# Designing a minibinder against ribonuclease VapC

The target is the ribonuclease VapC from a Gammaproteobacteria bacterium, a member of a family best known as the toxins of bacterial toxin-antitoxin systems.

Target sequence: MAPIGVPVEASLAIANRRSDGNSVANLLVDTGFLVALYRRNDELHQSALRFLQGNREGLITVAPVIVEACHFLAIEARMHLLQWITREGLTVFEIPQAVYSKLAALMEKYRNLDCDLADVALLWLAAESRQRRILTVDERDFSTYRLPDRKRLELVEWMSADGSGERR

The starting binder is an 80-residue design with three helices: QNFPFLSFVELIQLVTRYIEYFRERGDLSPALRALIDDAEELLSAIFSDDDDDDDDDESDAREKRALVSLLDRFEREAQQ

Computed backbone of the complex, before any changes:
Amino acid sequence: MAPIGVPVEASLAIANRRSDGNSVANLLVDTGFLVALYRRNDELHQSALRFLQGNREGLITVAPVIVEACHFLAIEARMHLLQWITREGLTVFEIPQAVYSKLAALMEKYRNLDCDLADVALLWLAAESRQRRILTVDERDFSTYRLPDRKRLELVEWMSADGSGERR
Amino acid sequence: QNFPFLSFVELIQLVTRYIEYFRERGDLSPALRALIDDAEELLSAIFSDDDDDDDDDESDAREKRALVSLLDRFEREAQQ
Repeated sequence: MAPIGVPVEASLAIANRRSDGNSVANLLVDTGFLVALYRRNDELHQSALRFLQGNREGLITVAPVIVEACHFLAIEARMHLLQWITREGLTVFEIPQAVYSKLAALMEKYRNLDCDLADVALLWLAAESRQRRILTVDERDFSTYRLPDRKRLELVEWMSADGSGERR
Repeated sequence: QNFPFLSFVELIQLVTRYIEYFRERGDLSPALRALIDDAEELLSAIFSDDDDDDDDDESDAREKRALVSLLDRFEREAQQ
């Protein structure tokens, strides 16, 4: 049986190395994007599919995002999401025990937003992986968060129709 | 290949990759050209920017079956 929880430092080093090998950056992914992608009656389903079809960048997220997405998906969609992860369509990082104090501090810093564990875990991953670009439905909250170097997350445009045949 | 077990998301990714693969390879037979045209037509219909609220379970199932059929055809062409 594979061990539960891979050390995040080793996983991030591997992800960053692959990113350099082909000039491919990694995109952070939140719950809303995954739900839009795997729930066919989601208002943003077509937009998520269109983005994914054209996308050649790696997708990364954190385990709390997967738990939250599964809450909004029917059992068949949950199974498909997990299979997609197994086939490396999405890289999922575990949160080490030592990181939870940092997540609590982030929640305190942003207590006035309606943030949850998934939000602060993504902020932590952005800082640790040095990835700033994010696919999210929550544009207001994610435009408010700041990384430790005071830089903003870069919200990737995916929710707008831009006509078939265009790629980003 | 177990295409029917793939999600709608994965089916679209694979069809897109097969189109790219055969176009990059070149030397398209008339049958392969027609297959690519069929695939692009289906993808265009799936990504149509109409506000059609009539997407139902039967329409979704039909699209999935069509994607699986295209992938079976692509795989046979790739084995030749």

The site is largely helical. It offers the hydrophobic side chains of target L37, Y38, L49, L52 and W84, the polar Q53 and H80, and the arginines R40, R50, R56 and R87. Binder helix 1 supplies most of the starting contacts, while the end of helix 2 lies near target R50 and helix 3 meets target R40.

Every structure and outcome here comes from computer prediction, with no laboratory measurement behind it. Each round mutates the best design so far, called the reference, and is judged against it.

## Helix 1 and the flanking loops

Round 1 makes D55M, and the design is predicted to bind about as well as the reference. Binder D55, in the loop before helix 3, has no steady contact with the target. Methionine packs against target N41 and the pose shifts, but this added contact brings no clear benefit. The starting design remains the reference.

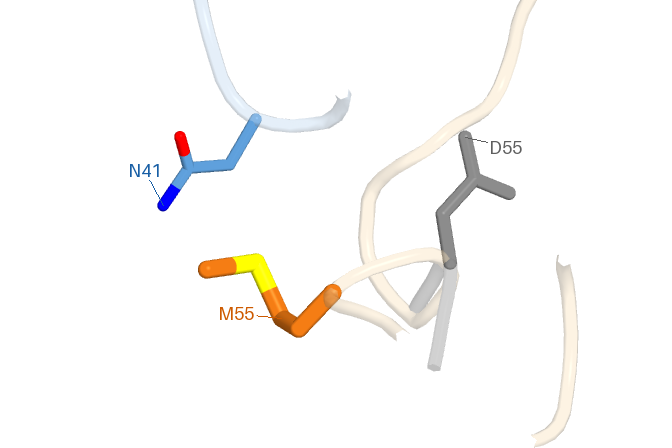
D55M beside target N41, with the old binder laid onto the new pose; in the close-ups the old side chain is gray, the new one orange and target residues blue. The close-ups each come from a single predicted structure, whose polar contacts are dashed; only those that persist from model to model count as bonds in the text.

Round 2 tries E10D, which is predicted to bind worse. Binder E10, in helix 1, lies against target W84 and forms a salt bridge with target R87. With aspartate, the model cannot place the binder reliably. The charge is the same but the side chain is one methylene shorter, so the position probably needs glutamate's length to cover the tryptophan and reach the arginine. E10 stays.

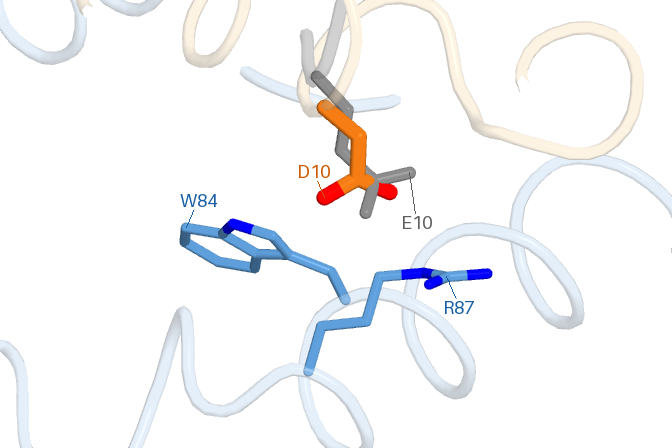
E10D with target W84 and R87.

Round 3 combines L6E, L43A and K64M, and predicted binding is worse. In the reference, binder L6 packs on target R87 from the N-terminal loop, L43 in helix 2 grazes target Q53, and K64 in helix 3 only brushes target H80. The variant has no dependable pose. Lost packing at position 6 or weaker support for helix 2 could contribute, but the effects cannot be separated, and all three mutations are dropped.

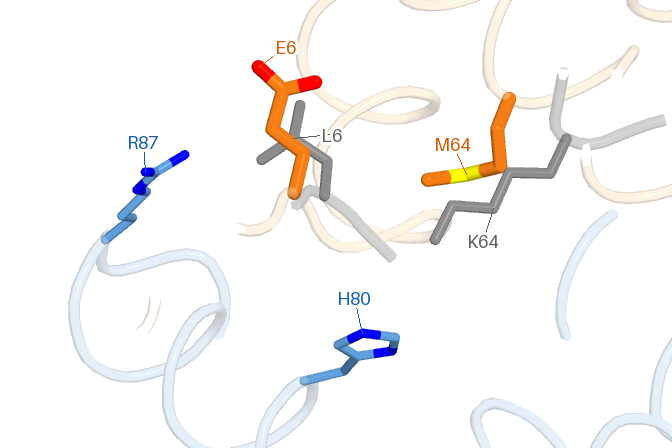
L6E and K64M with target H80 and R87.

In round 4, D49G leaves predicted binding essentially unchanged. Binder position 49 sits in the loop after helix 2, and neither aspartate nor glycine holds a steady target contact there. The side chain seems dispensable in this pose, and the mutation is not adopted.

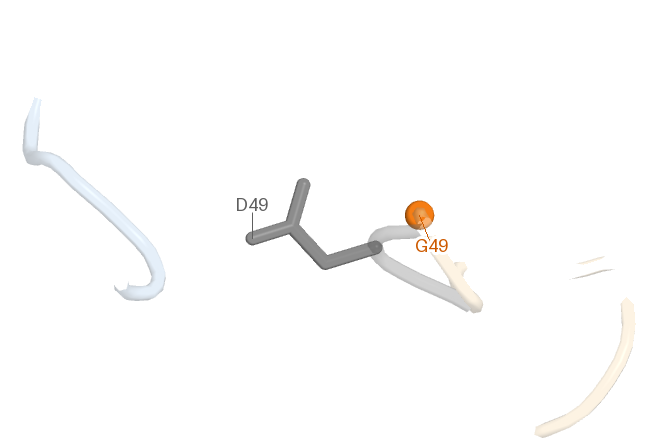
D49G, with the old binder laid onto the new pose and no target residue close enough to draw.

Round 5 introduces V9T, and the binder is predicted to bind worse. Binder V9, near the start of helix 1, packs into the hydrophobic patch of target L37, Y38 and L49. Threonine has nearly the same shape but trades a methyl for a hydroxyl, and the model loses confidence in the complex. Burying a polar group in this patch is the likely cost, so valine is retained.

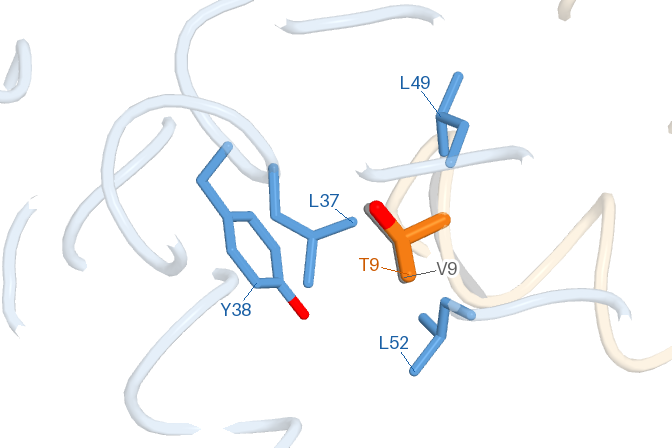
V9T, laid onto the earlier design's pose, with target L37, Y38, L49 and L52.

L6D, in round 6, is predicted to bind worse. An acid next to target R87 might seem attractive, yet replacing the leucine that packs there leaves the binder without a reliable placement. Position 6 appears to need a nonpolar surface against the arginine, which is already paired with binder E10. This also makes L6E a plausible contributor in round 3. The reference is unchanged.

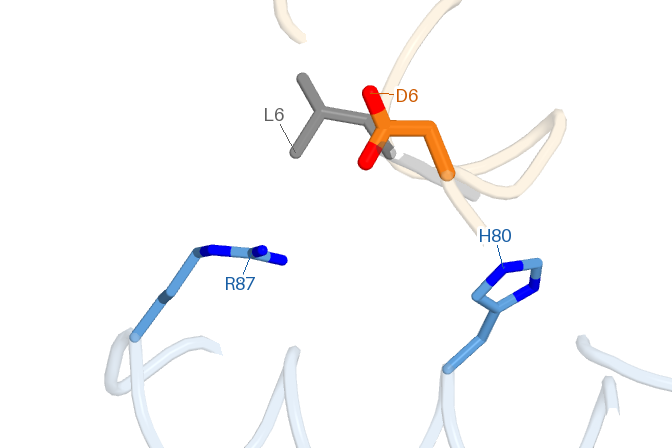
L6D, laid onto the earlier design's pose, with target H80 and R87.

Round 7 reverses a charge with E20K, and the prediction is for worse binding. Binder E20, farther along helix 1, forms a salt bridge with target R56. The lysine variant yields no trustworthy complex, presumably because an attraction has become a repulsion. Glutamate is kept.

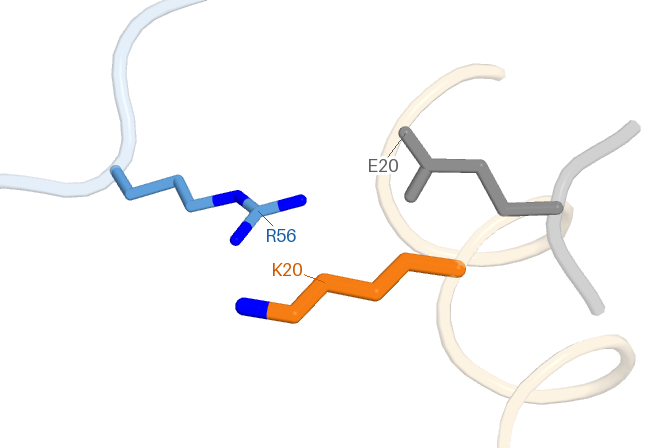
E20K with target R56.

Round 8 tests V9Q, which is predicted to bind worse. Glutamine brings a longer side chain and a polar amide to the spot where valine meets target L37, Y38 and L49, and the binding arrangement becomes uncertain. Together with threonine, it suggests that this patch tolerates polar side chains poorly. The mutation is discarded.

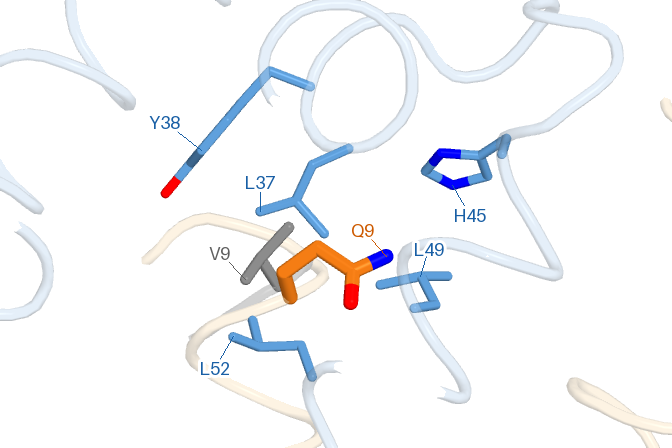
V9Q, laid onto the earlier design's pose, with target L37, Y38, H45, L49 and L52.

## Helix 2 at target R50

With F47L in round 9, the design is predicted to bind better. Binder F47, at the end of helix 2, packs on target L49, R50 and Q53, and a backbone hydrogen bond links it to R50. Leucine preserves all of these. The pose shifts, and binder F8 loses its packing on target L49. The contacts do not explain the gain, though a smaller, more flexible side chain may let the helices settle more comfortably. The F47L design becomes the reference.

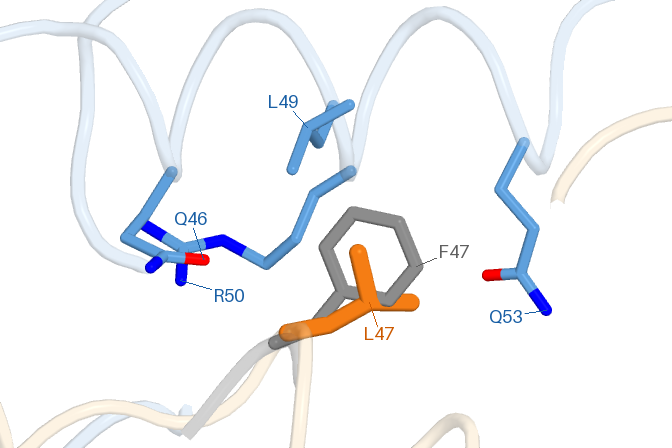
F47L, with the old binder laid onto the new pose, beside target Q46, L49, R50 and Q53.

## The hydrophobic surface from target L37 to R87

Round 10 makes Q13W, and the design is predicted to bind worse. Binder Q13, in the middle of helix 1, packs on target L52 and hydrogen bonds to target W84. Tryptophan gives up that bond and spreads over target A15, L52, W84, R87, E88 and G89. The pose moves, adding a hydrogen bond from binder E10 to target H80 and packing of binder E20 on target R56. Despite the broader contact, the bulky ring probably pushes helix 1 away from a better fit. Q13 stays.

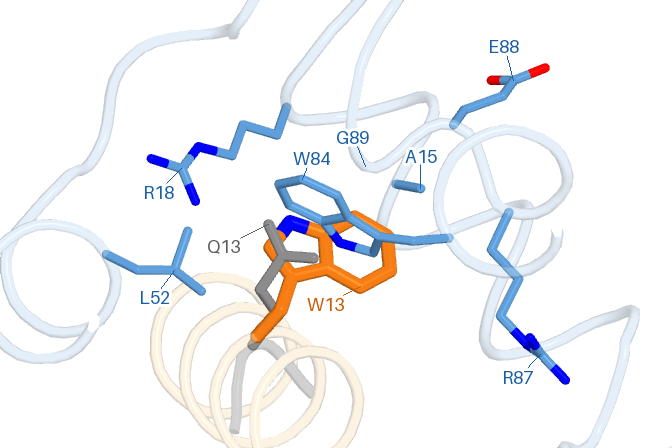
Q13W with target A15, R18, L52, W84, R87, E88 and G89.

V9P, in round 11, is predicted to bind better. In the current reference, binder V9 packs on target L37 and Y38, and proline reaches target L49 as well. Nearby, binder S7 gains packing and a hydrogen bond with target Y38, and binder F8 returns to target L49, while the bond from binder Q13 to target W84 is lost.

Proline is compact and nonpolar, unlike the threonine and glutamine tried here. It disrupts the middle of a helix but is often comfortable in the first turn, where it may steady the backbone against the patch. V9P joins F47L in the reference.

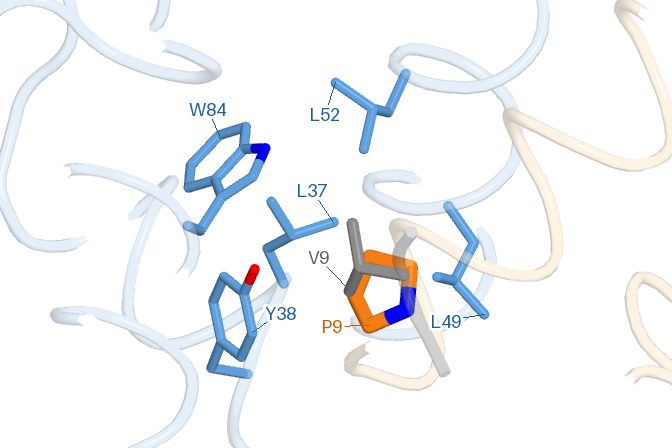
V9P with target L37, Y38, L49, L52 and W84.

Round 12 tries L6F, with no appreciable change in predicted binding. Phenylalanine packs on target R87 just as leucine does. Set beside the acidic variants, this suggests that nonpolar character matters more at binder position 6 than exact shape. Leucine is retained.

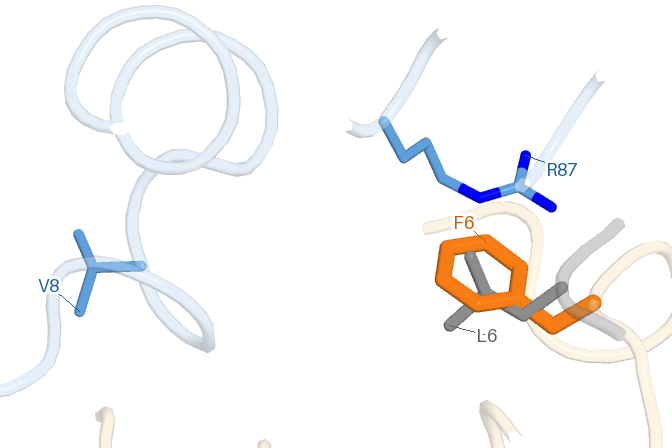
L6F with target V8 and R87.

## Helix 3 and the surface around target R40 and H80

Round 13 brings together F8L, D49G and D56L, and the combination is predicted to bind better. In helix 1, binder F8 packs on target L49, whereas leucine only skims target H45 and L49. Binder D49 by now forms a salt bridge with target R50 but also lies near the like charge of target D162. Glycine removes both interactions and lightly touches target Q46. In helix 3, binder D56 has no steady contact, while leucine packs on target N41 and makes a backbone hydrogen bond to target R40. Binder K64 also gains a hydrogen bond to target H80.

The new anchoring of helix 3 or relief of charge repulsion could be responsible. D49G alone was neutral in an earlier background, which does not settle its role here, so the credit belongs to the set. All three mutations are carried forward.

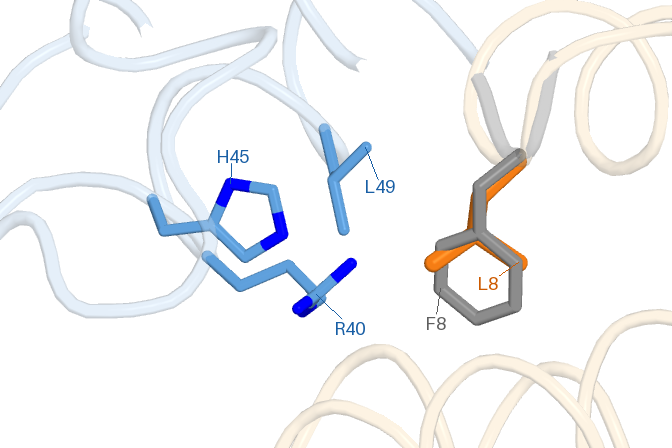
F8L with target R40, H45 and L49.

In round 14, K64R improves predicted binding. Binder K64, in helix 3, hydrogen bonds to target H80, while arginine packs against that histidine, which may suit its flat guanidinium group. Elsewhere, binder D52 gains a salt bridge with target R40. The binder also loses the packing of its L14 on target L12, and both the L56 backbone bond and the D60 packing at target R40. With so much exchanged, the gain may reflect wider adjustment as well as the histidine contact. K64R enters the reference.

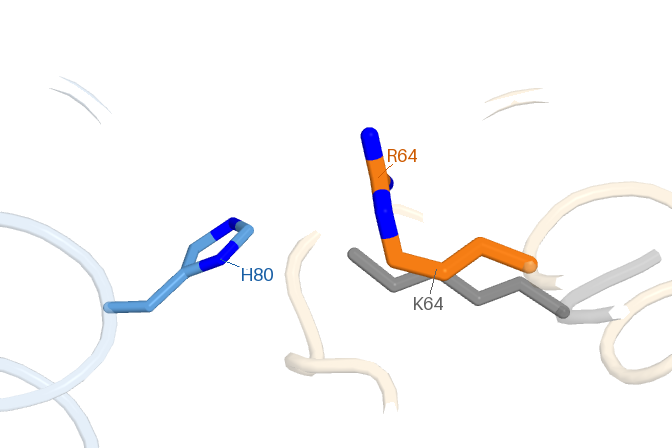
K64R with target H80.

Round 15 removes a charge with E63Q, and the variant is predicted to bind worse. The salt bridge from binder E63 in helix 3 to target R40 becomes a hydrogen bond. Binder D60 regains packing on R40, but binder L56 loses its own, and binder R64 leaves target H80. Since glutamine is about the same size, the charge is probably what holds this part of the helix in place. E63 stays.

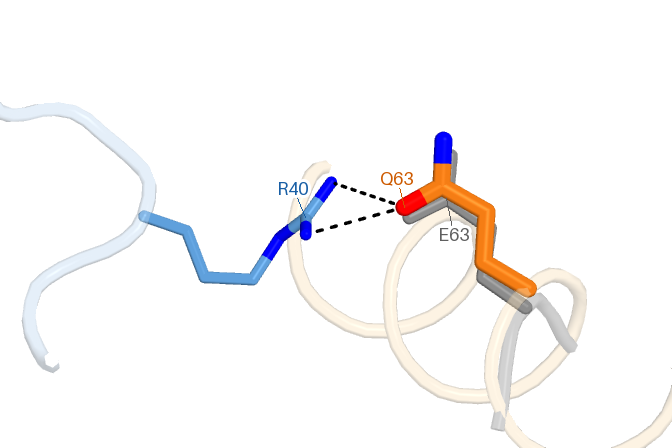
E63Q with target R40.

## The N-terminal loop

Round 16 applies L6F to the current reference, and predicted binding is about level. Either side chain packs on target R87, and the variant loses the salt bridge between binder D52 and target R40 at no evident cost. As in round 12, the ring offers no advantage and is not kept.

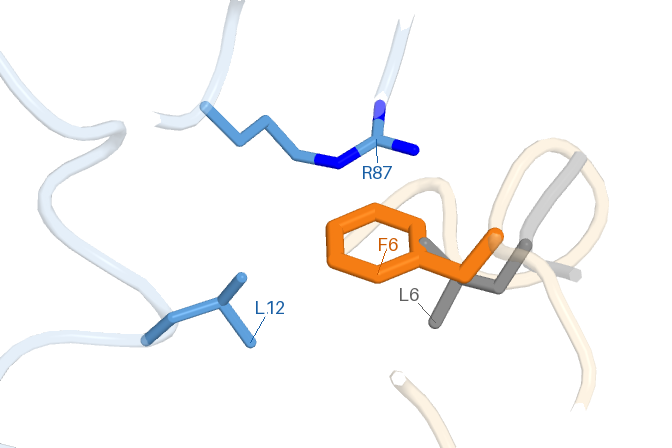
L6F with target L12 and R87.

P4S, in round 17, is predicted to bind much as the reference does. Neither proline nor serine at this binder loop position contacts the target steadily. The pose shifts and binder F3 comes to pack on target V8, without a clear benefit. The reference stands.

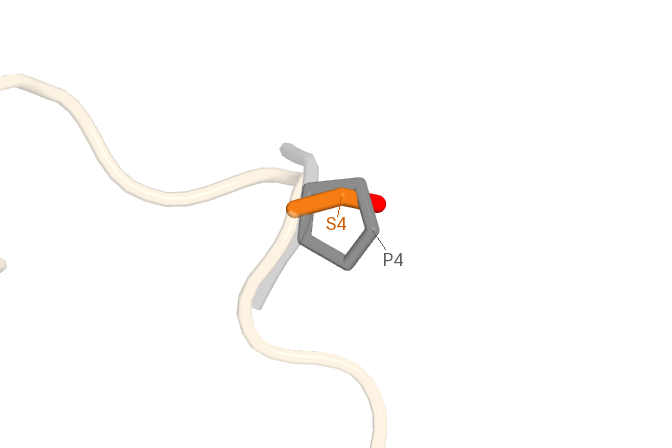
P4S, with no target residue close enough to draw.

## The resulting design

The best design is the one from round 14, carrying F8L, V9P, F47L, D49G, D56L and K64R. It is predicted to bind far better than the start, and its interface is modelled with confidence.

Final sequence: QNFPFLSLPELIQLVTRYIEYFRERGDLSPALRALIDDAEELLSAILSGDDDDDDLDESDARERRALVSLLDRFEREAQQ

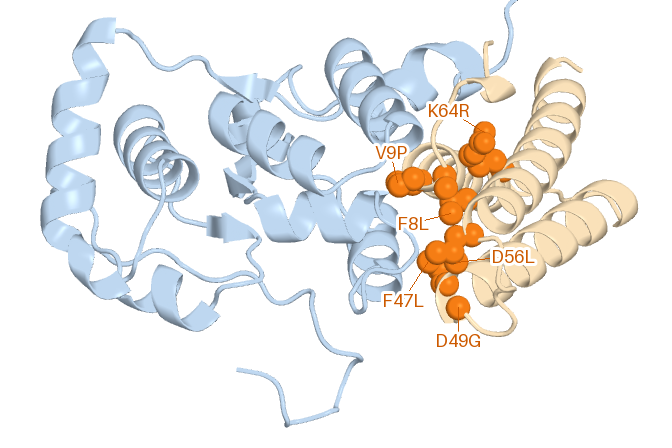
The final complex, with the target pale blue, the binder pale orange and the side chains that differ from the start as orange spheres.

## What this target wants from a binder

The predictions favor an interface built around helix 1, with a compact nonpolar residue at binder position 9 against target L37, Y38 and L49. Proline does best among those tried. Binder position 6 suits leucine or phenylalanine against target R87, and leucine is preferred to phenylalanine at position 47, beside target L49 and R50. In the final model, binder S7 hydrogen bonds to target Y38, I12 and T16 meet target Q53, and Q13 and R17 bond to the target backbone, though S7, I12, T16 and R17 are untested by mutation.

Around this core, the predictions favor glutamates at binder positions 10, 20 and 63, paired with target R87, R56 and R40, and arginine at position 64 against target H80. Binder L8, G49 and L56 are supported only as a group.

The changes to avoid are polar side chains at binder position 9, acids at 6, a shorter acid at 10, tryptophan at 13, and reversing the charge at 20 or removing it at 63. Extra contact alone, whether at position 13 or from the outlying loops, does not improve predicted binding.